# A nanobody on the helical face of a mycobacterial ANTAR domain

## The site and the starting design

One phenylalanine stands out on this target surface: it is the only aromatic residue in a site built mostly of helix. Around it lie small and greasy side chains, with several arginines and a lysine among them. The target is an ANTAR domain-containing protein from Mycobacteriaceae, and the binder is a nanobody. The structures and the effects described here are all computed, likely but unverified predictions from a structural model.

Target sequence: MAEEIRQLQRALETRDVIGQAKGMLMERFDIDAAAAFDLQVRLSQTLSTPLAEPAHKLIQIDHPNR

Starting nanobody: QVQLVESGGGLVQAGGSLRLSCAASGFTVIYYYMHWYRQAPGKEREWVAAIEPLSDDTHYADSVKGRFTISRDNAKNTVYLQMNSLKPEDTAVYYCNVDGPDDDDPGATYWGQGTQVTVSA

This is the structural model for those sequences.
């Protein structure tokens, strides 16, 4: 019960962060949503990190005091 | 504890179809991004498709868009890749992948052993 709620909350947070990074990439580079998601996957693969990690770093680059 | 097991690969003629399965254990697939990757001999591993947690939203590499479909069966804790209109360039070992399912090591990603797909001309 508590673990299931925690997993749900984490899943929602991960989707939110990846969506924020996607939107930022779409606007900054004038690319569509598919290309923005593909960039995030490529970064995750290159860095050998979960998909959310590059998304967090991309948001920090755009808003460095976050 | 976290384990991914791919199956369903094989030899198929160009234009044919295969369905790959990825049976997961140690975590619940609906809560994580699940991915398919592929790797041809001597090449770098290439991302193919993803399915989002908590939804049916999917993403595809341009090279497979319109031909491949990723899906999830939550009752079986299994992710699928339906591959249609197969081409010789789709020949590769296909891997299932999950990001961060271990609370003790949230930076870790996990991979299956892979299943071979061979598409003959």
């Amino acid at each position: 019960m508590a673990e299931e709620i925690r997993q749900l909350q984490r899943a929602l947070e991960t989707r939110d962060v990846i969506g924020q990074a996607k939107g930022m990439l779409m606007e900054r580079f004038d690319i569509d949503a598919a290309a923005a998601f593909d960039l995030q996957v490529r970064l995750s693969q290159t860095l050998s990190t979960p998909l959310a990690e590059p998304a967090h770093k991309l948001i920090q680059i755009d808003h460095p005091n976050r | 504890q976290v384990q991914l097991v791919e199956s369903g690969g094989g030899l198929v003629q160009a234009g044919g179809s295969l369905r790959l399965s990825c049976a997961a254990s140690g975590f619940t697939v609906i809560y994580y991004y699940m991915h398919w990757y592929r790797q041809a001999p001597g090449k770098e591993r290439e991302w193919v498709a993803a399915i989002e947690p908590l939804s049916d939203d999917t993403h595809y590499a341009d090279s497979v868009k319109g031909r491949f479909t990723i899906s999830r069966d939550n009752a079986k804790n299994t992710v699928y890749l339906q591959m249609n209109s197969l081409k010789p360039e789709d020949t590769a070992v296909y891997y299932c992948n999950v990001d961060g399912p271990d609370d003790d090591d949230p930076g870790a990603t996990y991979w299956g052993q892979g299943t071979q797909v061979t598409v003959s001309a």

Residues are numbered sequentially along each chain, not by an antibody scheme. The phenylalanine is F37 of the target. In the starting model it was met by Y33 from CDR1, W47 from the framework, and A50 and H59 from CDR2. Elsewhere, the binder's Y31 lay against the target's Q7, L8 and A11, while its L54 covered L8, A11 and L12. The backbone of P53 hydrogen-bonded to the target's R15. In CDR3, the side chain of D99 hydrogen-bonded to the backbone of the target's L51, and D103 formed salt bridges with R6 and R10.

## The CDR2 tip and the CDR1 core

The first mutant replaced a CDR2 leucine with glutamate, L54E. On this prediction, L54E would make binding far weaker, so the starting design remained the best. L54 had rested on the target's L8, A11 and L12. With E54 the model found no arrangement that could be trusted, so no new contacts can be read. A likely reason is that a charged side chain is poorly suited to this nonpolar patch.

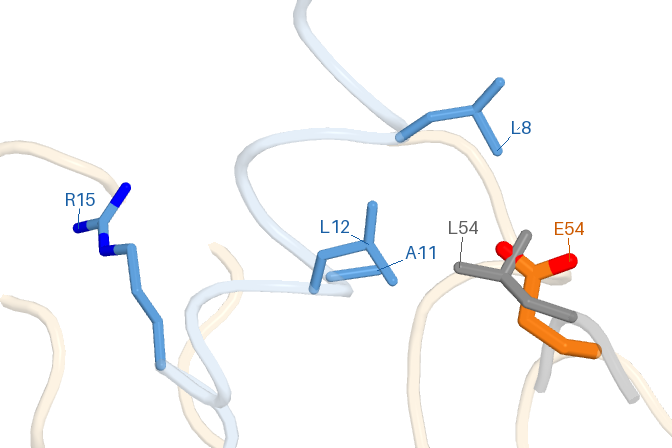
L54E in close-up, with the old side chain in gray, the new one in orange and the target's L8, A11, L12 and R15 in blue. Here and below, any dashes link polar atoms that lie close in one sampled model; only those that persist from model to model count as bonds in the text.

The next change was in CDR1, histidine to isoleucine, H35I. On the matter of H35I, predicted binding improved, and the change was carried forward. The contacts hardly moved: both H35 and I35 only grazed the target's L51. The nonpolar isoleucine may simply be a better neighbor for leucine, but so light a contact does not firmly explain the gain.

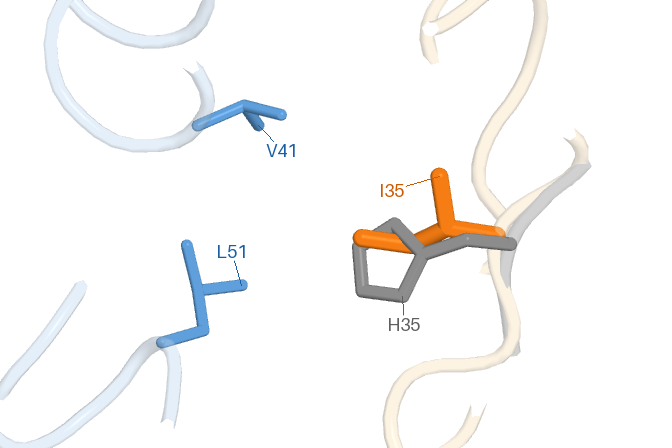
H35I in close-up, with the target's V41 and L51.

Y33N exchanged a CDR1 tyrosine for asparagine. Modelled engagement of the target by the Y33N variant waned, and the H35I design was kept. Y33 had touched T14, R15, I18, F37 and L51 of the target; N33 kept only L51. A new hydrogen bond from the backbone of the binder's L54 to R15 did not make up the difference. The small, polar asparagine probably could not replace the broad surface of the aromatic ring.

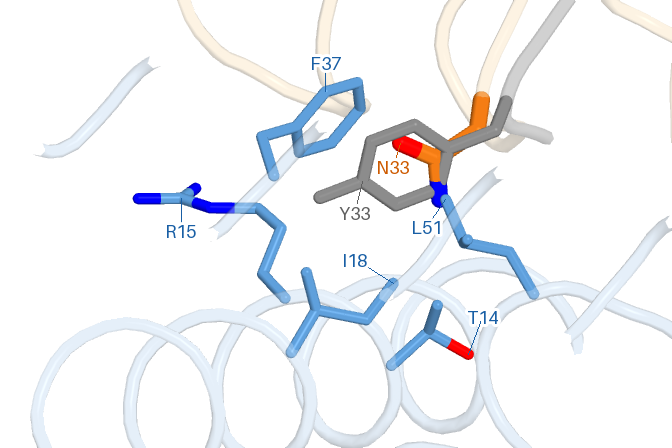
Y33N in close-up, with the target's T14, R15, I18, F37 and L51.

## The CDR3 acid and the CDR2 tip

D103N removed a negative charge from CDR3. Introduced into this binder, D103N was a neutral change for predicted binding, and it was not carried forward. D103 had paired with the target's R6 and R10 but also sat near E3, which shares its negative charge. N103 gave up the salt bridges and hydrogen-bonded to E3 instead, while the binder's E52 came to rest on R15. Losing the attraction to the arginines may have been offset by losing the repulsion from E3.

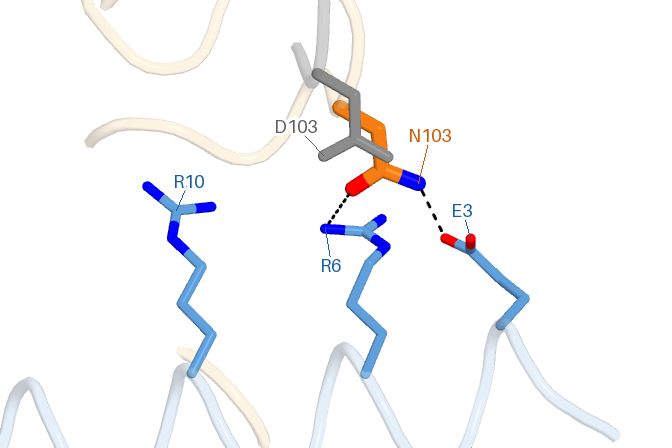
D103N in close-up, with the target's E3, R6 and R10.

L54A returned to the CDR2 tip and shortened leucine to alanine. On this prediction, L54A would make binding weaker, and the best design so far stood. The contacts with the target's L8, A11 and L12 disappeared, leaving A54 with only a backbone hydrogen bond to R15. Alanine is nonpolar, so the loss probably reflects its small size.

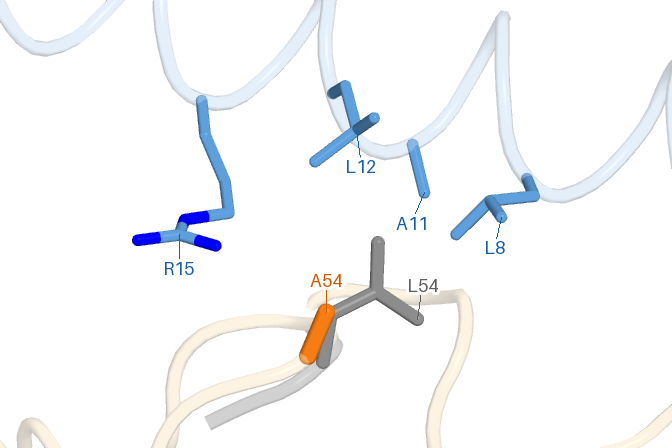
L54A in close-up, with the target's L8, A11, L12 and R15.

P53Y put a tyrosine in place of the neighboring CDR2 proline. On the matter of P53Y, predicted binding suffered badly, and the change was dropped. P53 had lain against the target's R15 and hydrogen-bonded to it through its backbone. The tyrosine mutant gave no dependable arrangement, so its contacts cannot explain the fall. The much larger side chain may not have been accommodated.

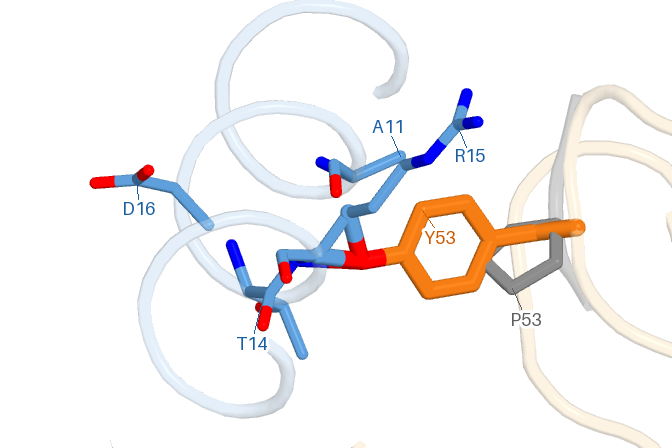
P53Y in close-up, with the target's A11, T14, R15 and D16.

D103Y placed a bulky aromatic residue at the CDR3 position tried earlier as asparagine. Predicted engagement of the target by the D103Y variant persisted essentially unchanged, and the best design so far was retained. The salt bridges to the target's R6 and R10 were lost, and Y103 made no lasting contact of its own. As with asparagine, the loss of those charge pairs brought no predicted penalty, which suggests that they contributed little overall.

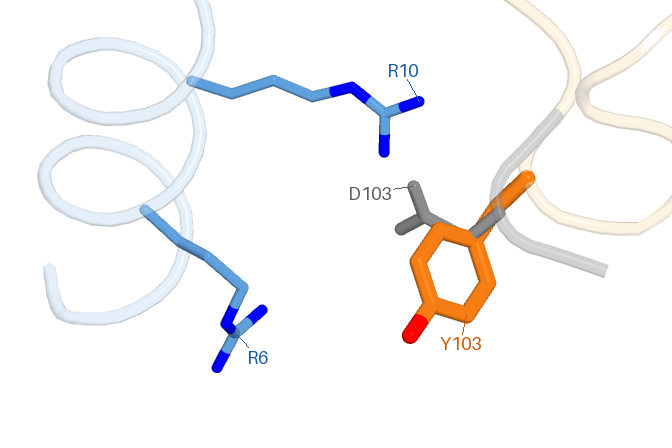
D103Y in close-up, with the target's R6 and R10.

L54I swapped one greasy CDR2 side chain for another of the same size but different branching. Introduced into this binder, L54I was a neutral change for predicted binding, so leucine stayed. I54 still covered the target's L8 and A11, though it no longer reached L12. Keeping a sizeable nonpolar side chain on the patch was apparently enough.

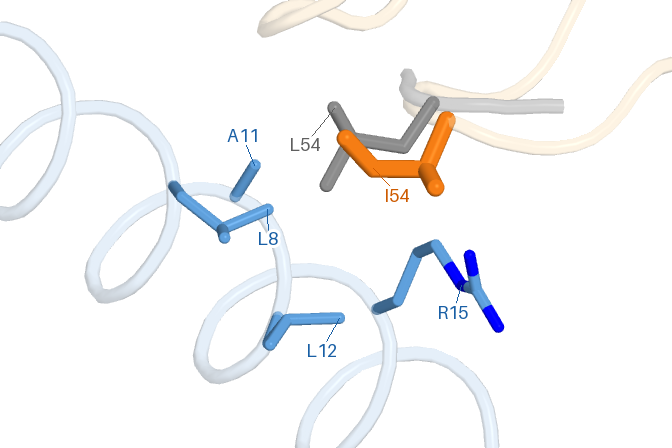
L54I in close-up, with the target's L8, A11, L12 and R15.

## The CDR1 ring

Y33L replaced the CDR1 tyrosine with a nonpolar side chain that has no ring. On this prediction, Y33L would make binding weaker, and tyrosine was kept. L33 held on to the target's L51 but lost T14, R15, I18 and F37. There were compensations: the binder's P53 moved against A11 and T14, and its D57 formed a salt bridge with R15. The salt bridge between D103 and R6, however, was lost. Greasiness alone seems not to replace an aromatic ring here.

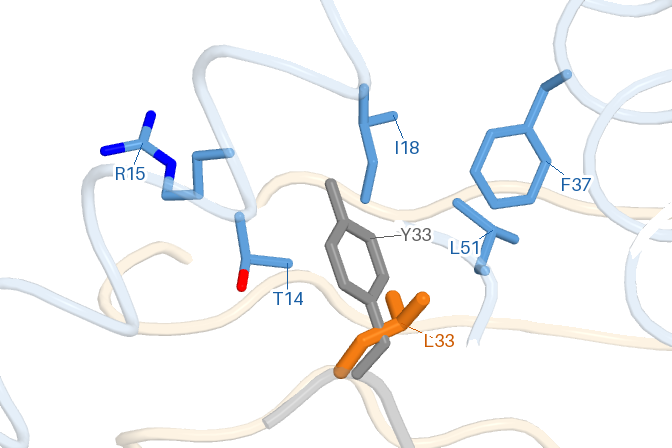
Y33L in close-up, with the target's T14, R15, I18, F37 and L51.

Y33F kept the ring and removed only its hydroxyl group. On the matter of Y33F, predicted binding was unaffected, and the best design so far did not change. F33 preserved every contact of the tyrosine, with T14, R15, I18, F37 and L51 of the target. Around it, E52 now rested on R15 and the backbone of L54 hydrogen-bonded to the same residue, while P53 lost its packing on R15 and T109 its contact with P50. The ring, rather than the hydroxyl, appears to do the work.

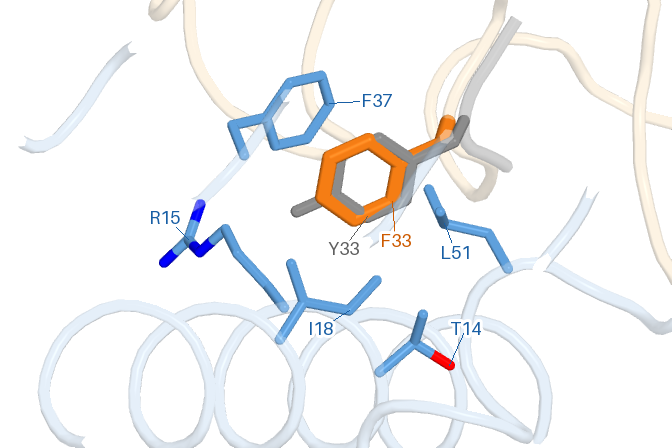
Y33F in close-up, with the target's T14, R15, I18, F37 and L51.

A double mutant combined Y33D with I35L, both in CDR1. Modelled engagement of the target by the Y33D, I35L variant waned severely, and neither change was carried forward. No reliable arrangement emerged, so the fate of the Y33 contacts and of the light touch between I35 and the target's L51 is unknown. A charged, ringless aspartate in place of Y33 is a plausible cause, but the two changes were not separated.

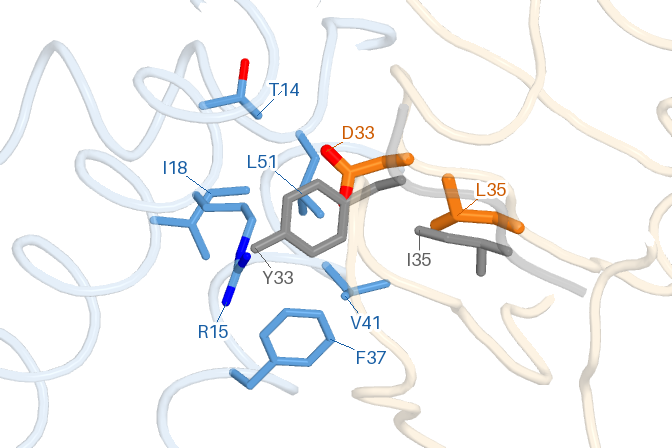
Y33D and I35L in close-up, with the target's T14, R15, I18, F37, V41 and L51.

## CDR2 and CDR3 changed together

The next mutant paired P53I in CDR2 with D103S in CDR3. Introduced into this binder, P53I with D103S was a severe setback for predicted binding, and both were set aside. Again the model offered no trustworthy arrangement in which to follow P53's contacts with the target's R15 or D103's salt bridges with R6 and R10. Other replacements at 103 had been neutral, which casts suspicion on the loss of proline, but this pair does not prove it.

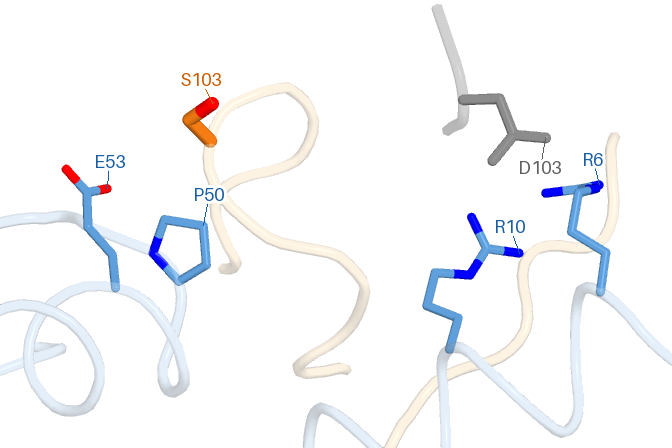
D103S in close-up, with the variant laid onto the earlier design's pose and the target's R6, R10, P50 and E53 drawn.

H59W in CDR2 was tried together with P106F in CDR3. On this prediction, H59W with P106F would make binding stronger, and the pair joined H35I in the best design so far. H59 had met only the target's F37; W59 covered K22, A33 and A34 as well. F106 lost even the faint touch that P106 had made on P50. Nearby, D99 packed against L51, while T109 left P50. The broad aromatic surface of W59 probably helped, though the share of each change remains untested.

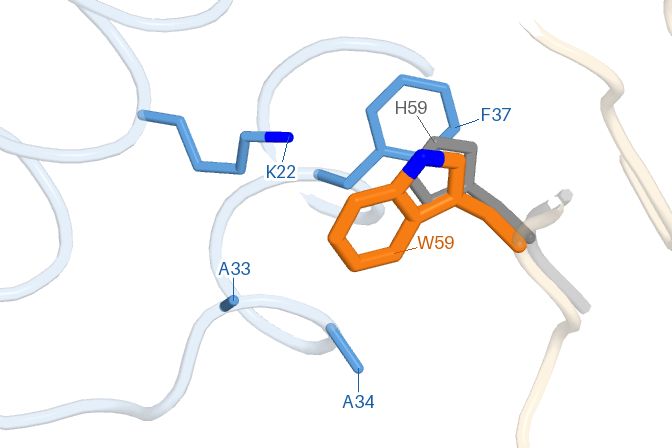
H59W in close-up, with the target's K22, A33, A34 and F37.

## The CDR2 tip and the CDR1 edge

L54G removed the CDR2 leucine's side chain altogether. On the matter of L54G, predicted binding suffered, and leucine was retained. The contacts with the target's L8, A11 and L12 vanished, and G54 merely brushed R15. Like alanine, glycine probably offers too little nonpolar surface to cover the patch.

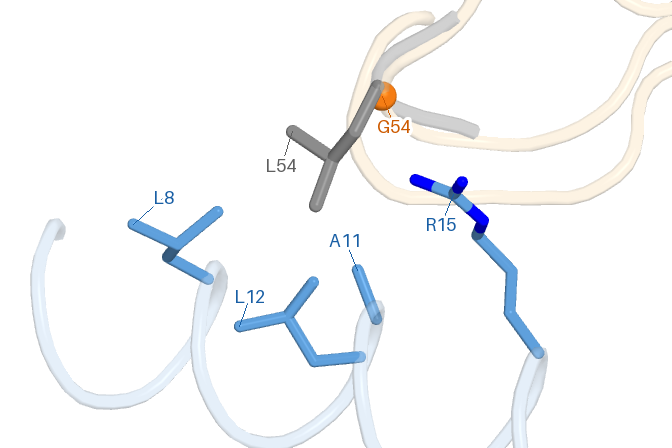
L54G in close-up, with the target's L8, A11, L12 and R15.

Y32V turned a CDR1 tyrosine into valine. Predicted engagement of the target by the Y32V variant waned, and the change was rejected. Y32 had rested on the target's R10, whereas V32 made no lasting contact. The smaller side chain, which has no ring, probably gave up useful packing against the arginine.

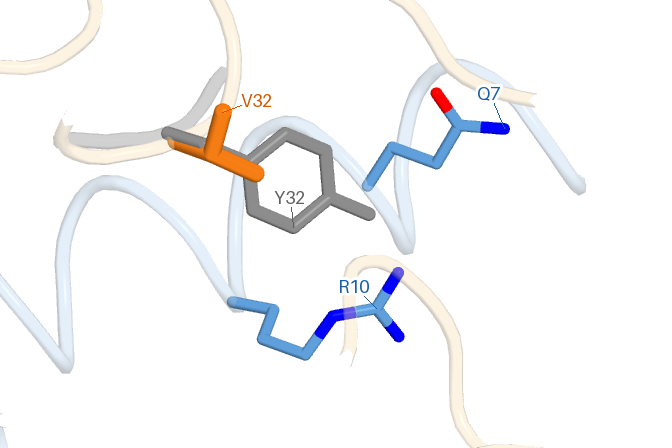
Y32V in close-up, with the target's Q7 and R10.

Y32Q and L54N were then introduced together, one in CDR1 and the other in CDR2. Introduced into this binder, the pair was a severe setback for predicted binding, and neither was kept. Q32 lost the contact with the target's R10. N54 lost L8, A11 and L12, keeping only a backbone hydrogen bond to R15. P53 gained packing on A11, but D99 no longer packed on L51. Lost packing at both positions probably contributed, in proportions that cannot be told.

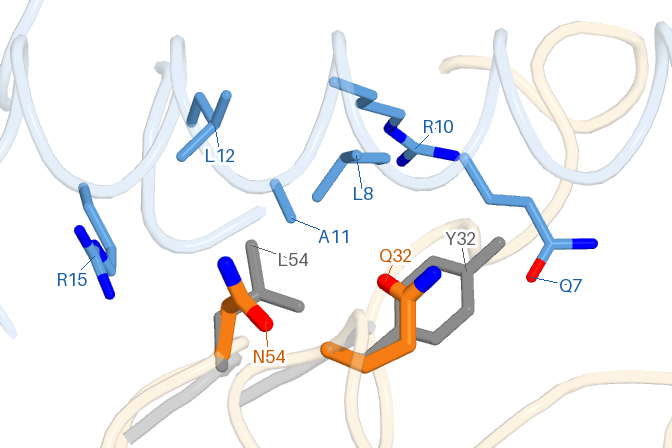
L54N and Y32Q in close-up, with the target's Q7, L8, R10, A11, L12 and R15.

## The CDR3 loop

D102K reversed a charge in the run of aspartates in CDR3. On this prediction, D102K would make binding stronger, and the change was carried forward. Neither D102 nor K102 made a lasting contact with the target, and the only recorded shift was that the binder's Y37 lost its packing on V41. The contacts therefore do not explain the gain.

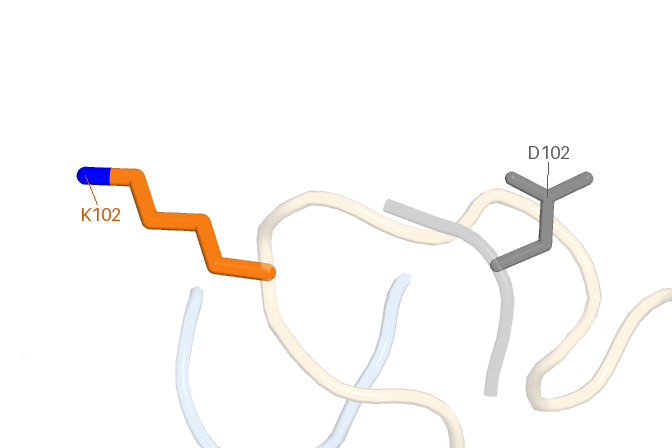
D102K in close-up, with the old binder laid onto the new pose and no target residue close enough to be drawn.

T109I gave CDR3 a greasier side chain near its end. On the matter of T109I, predicted binding was unaffected, and threonine stayed. T109 had no lasting contact in the best design so far, and I109 only skimmed the target's T49. So slight a touch would be expected to matter little.

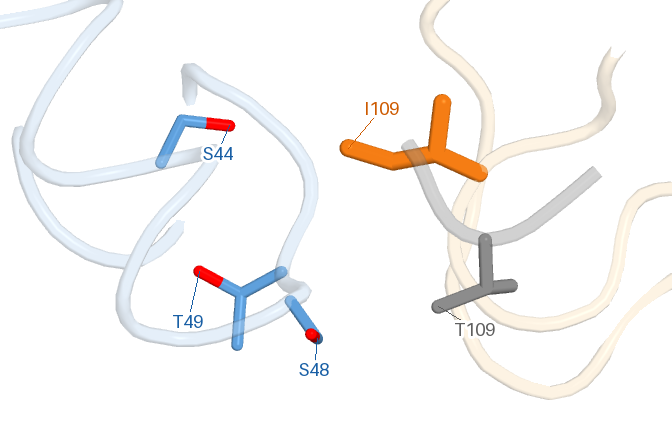
T109I in close-up, with the target's S44, S48 and T49.

## The best design

The best design overall was the D102K mutant, which carries H35I, H59W, P106F and D102K. It was predicted to bind far better than the starting nanobody, with moderate confidence in its modelled interface. Y31, Y33, L54 and P53 kept their starting contacts, W59 held its wider footprint, and E52 formed a salt bridge with the target's K22.

Best design: QVQLVESGGGLVQAGGSLRLSCAASGFTVIYYYMIWYRQAPGKEREWVAAIEPLSDDTWYADSVKGRFTISRDNAKNTVYLQMNSLKPEDTAVYYCNVDGPKDDDFGATYWGQGTQVTVSA

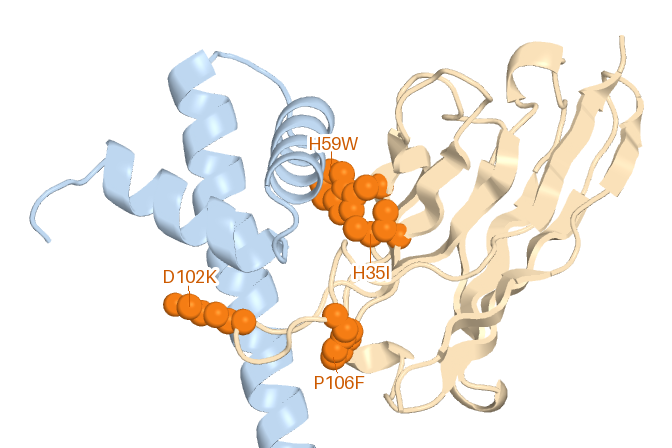
The whole final complex, with the target in pale blue, the binder in pale orange and the side chains that differ from the start as orange spheres.

## What this target wants from a binder

The predictions favor an aromatic ring at binder position 33, where it can reach the target's T14, R15, I18, F37 and L51. Tyrosine and phenylalanine served equally well; asparagine and leucine did not, and aspartate failed in a double mutant.

Position 54 calls for a sizeable nonpolar side chain over the target's L8, A11 and L12. Leucine and isoleucine were equivalent, alanine and glycine were too small, and glutamate was far worse. Asparagine also lost the patch, although it was tried only alongside Y32Q.

At position 53, proline beside the target's R15 is best left alone: tyrosine was far worse, and isoleucine failed in combination. Tyrosine at 32 is favored over valine for its packing on R10. At 59, tryptophan looks promising across K22, A33, A34 and F37, but its benefit was never separated from that of P106F.

Position 35, at the edge of L51, favored isoleucine over histidine. Position 103 tolerated the loss of its charge, so the salt bridges to R6 and R10 appear dispensable. Lysine at 102 was favored for reasons the contacts do not reveal, and position 109 seemed indifferent to isoleucine. Above all, the predictions advise against placing charge on the greasy patch, or trimming the side chains that cover it.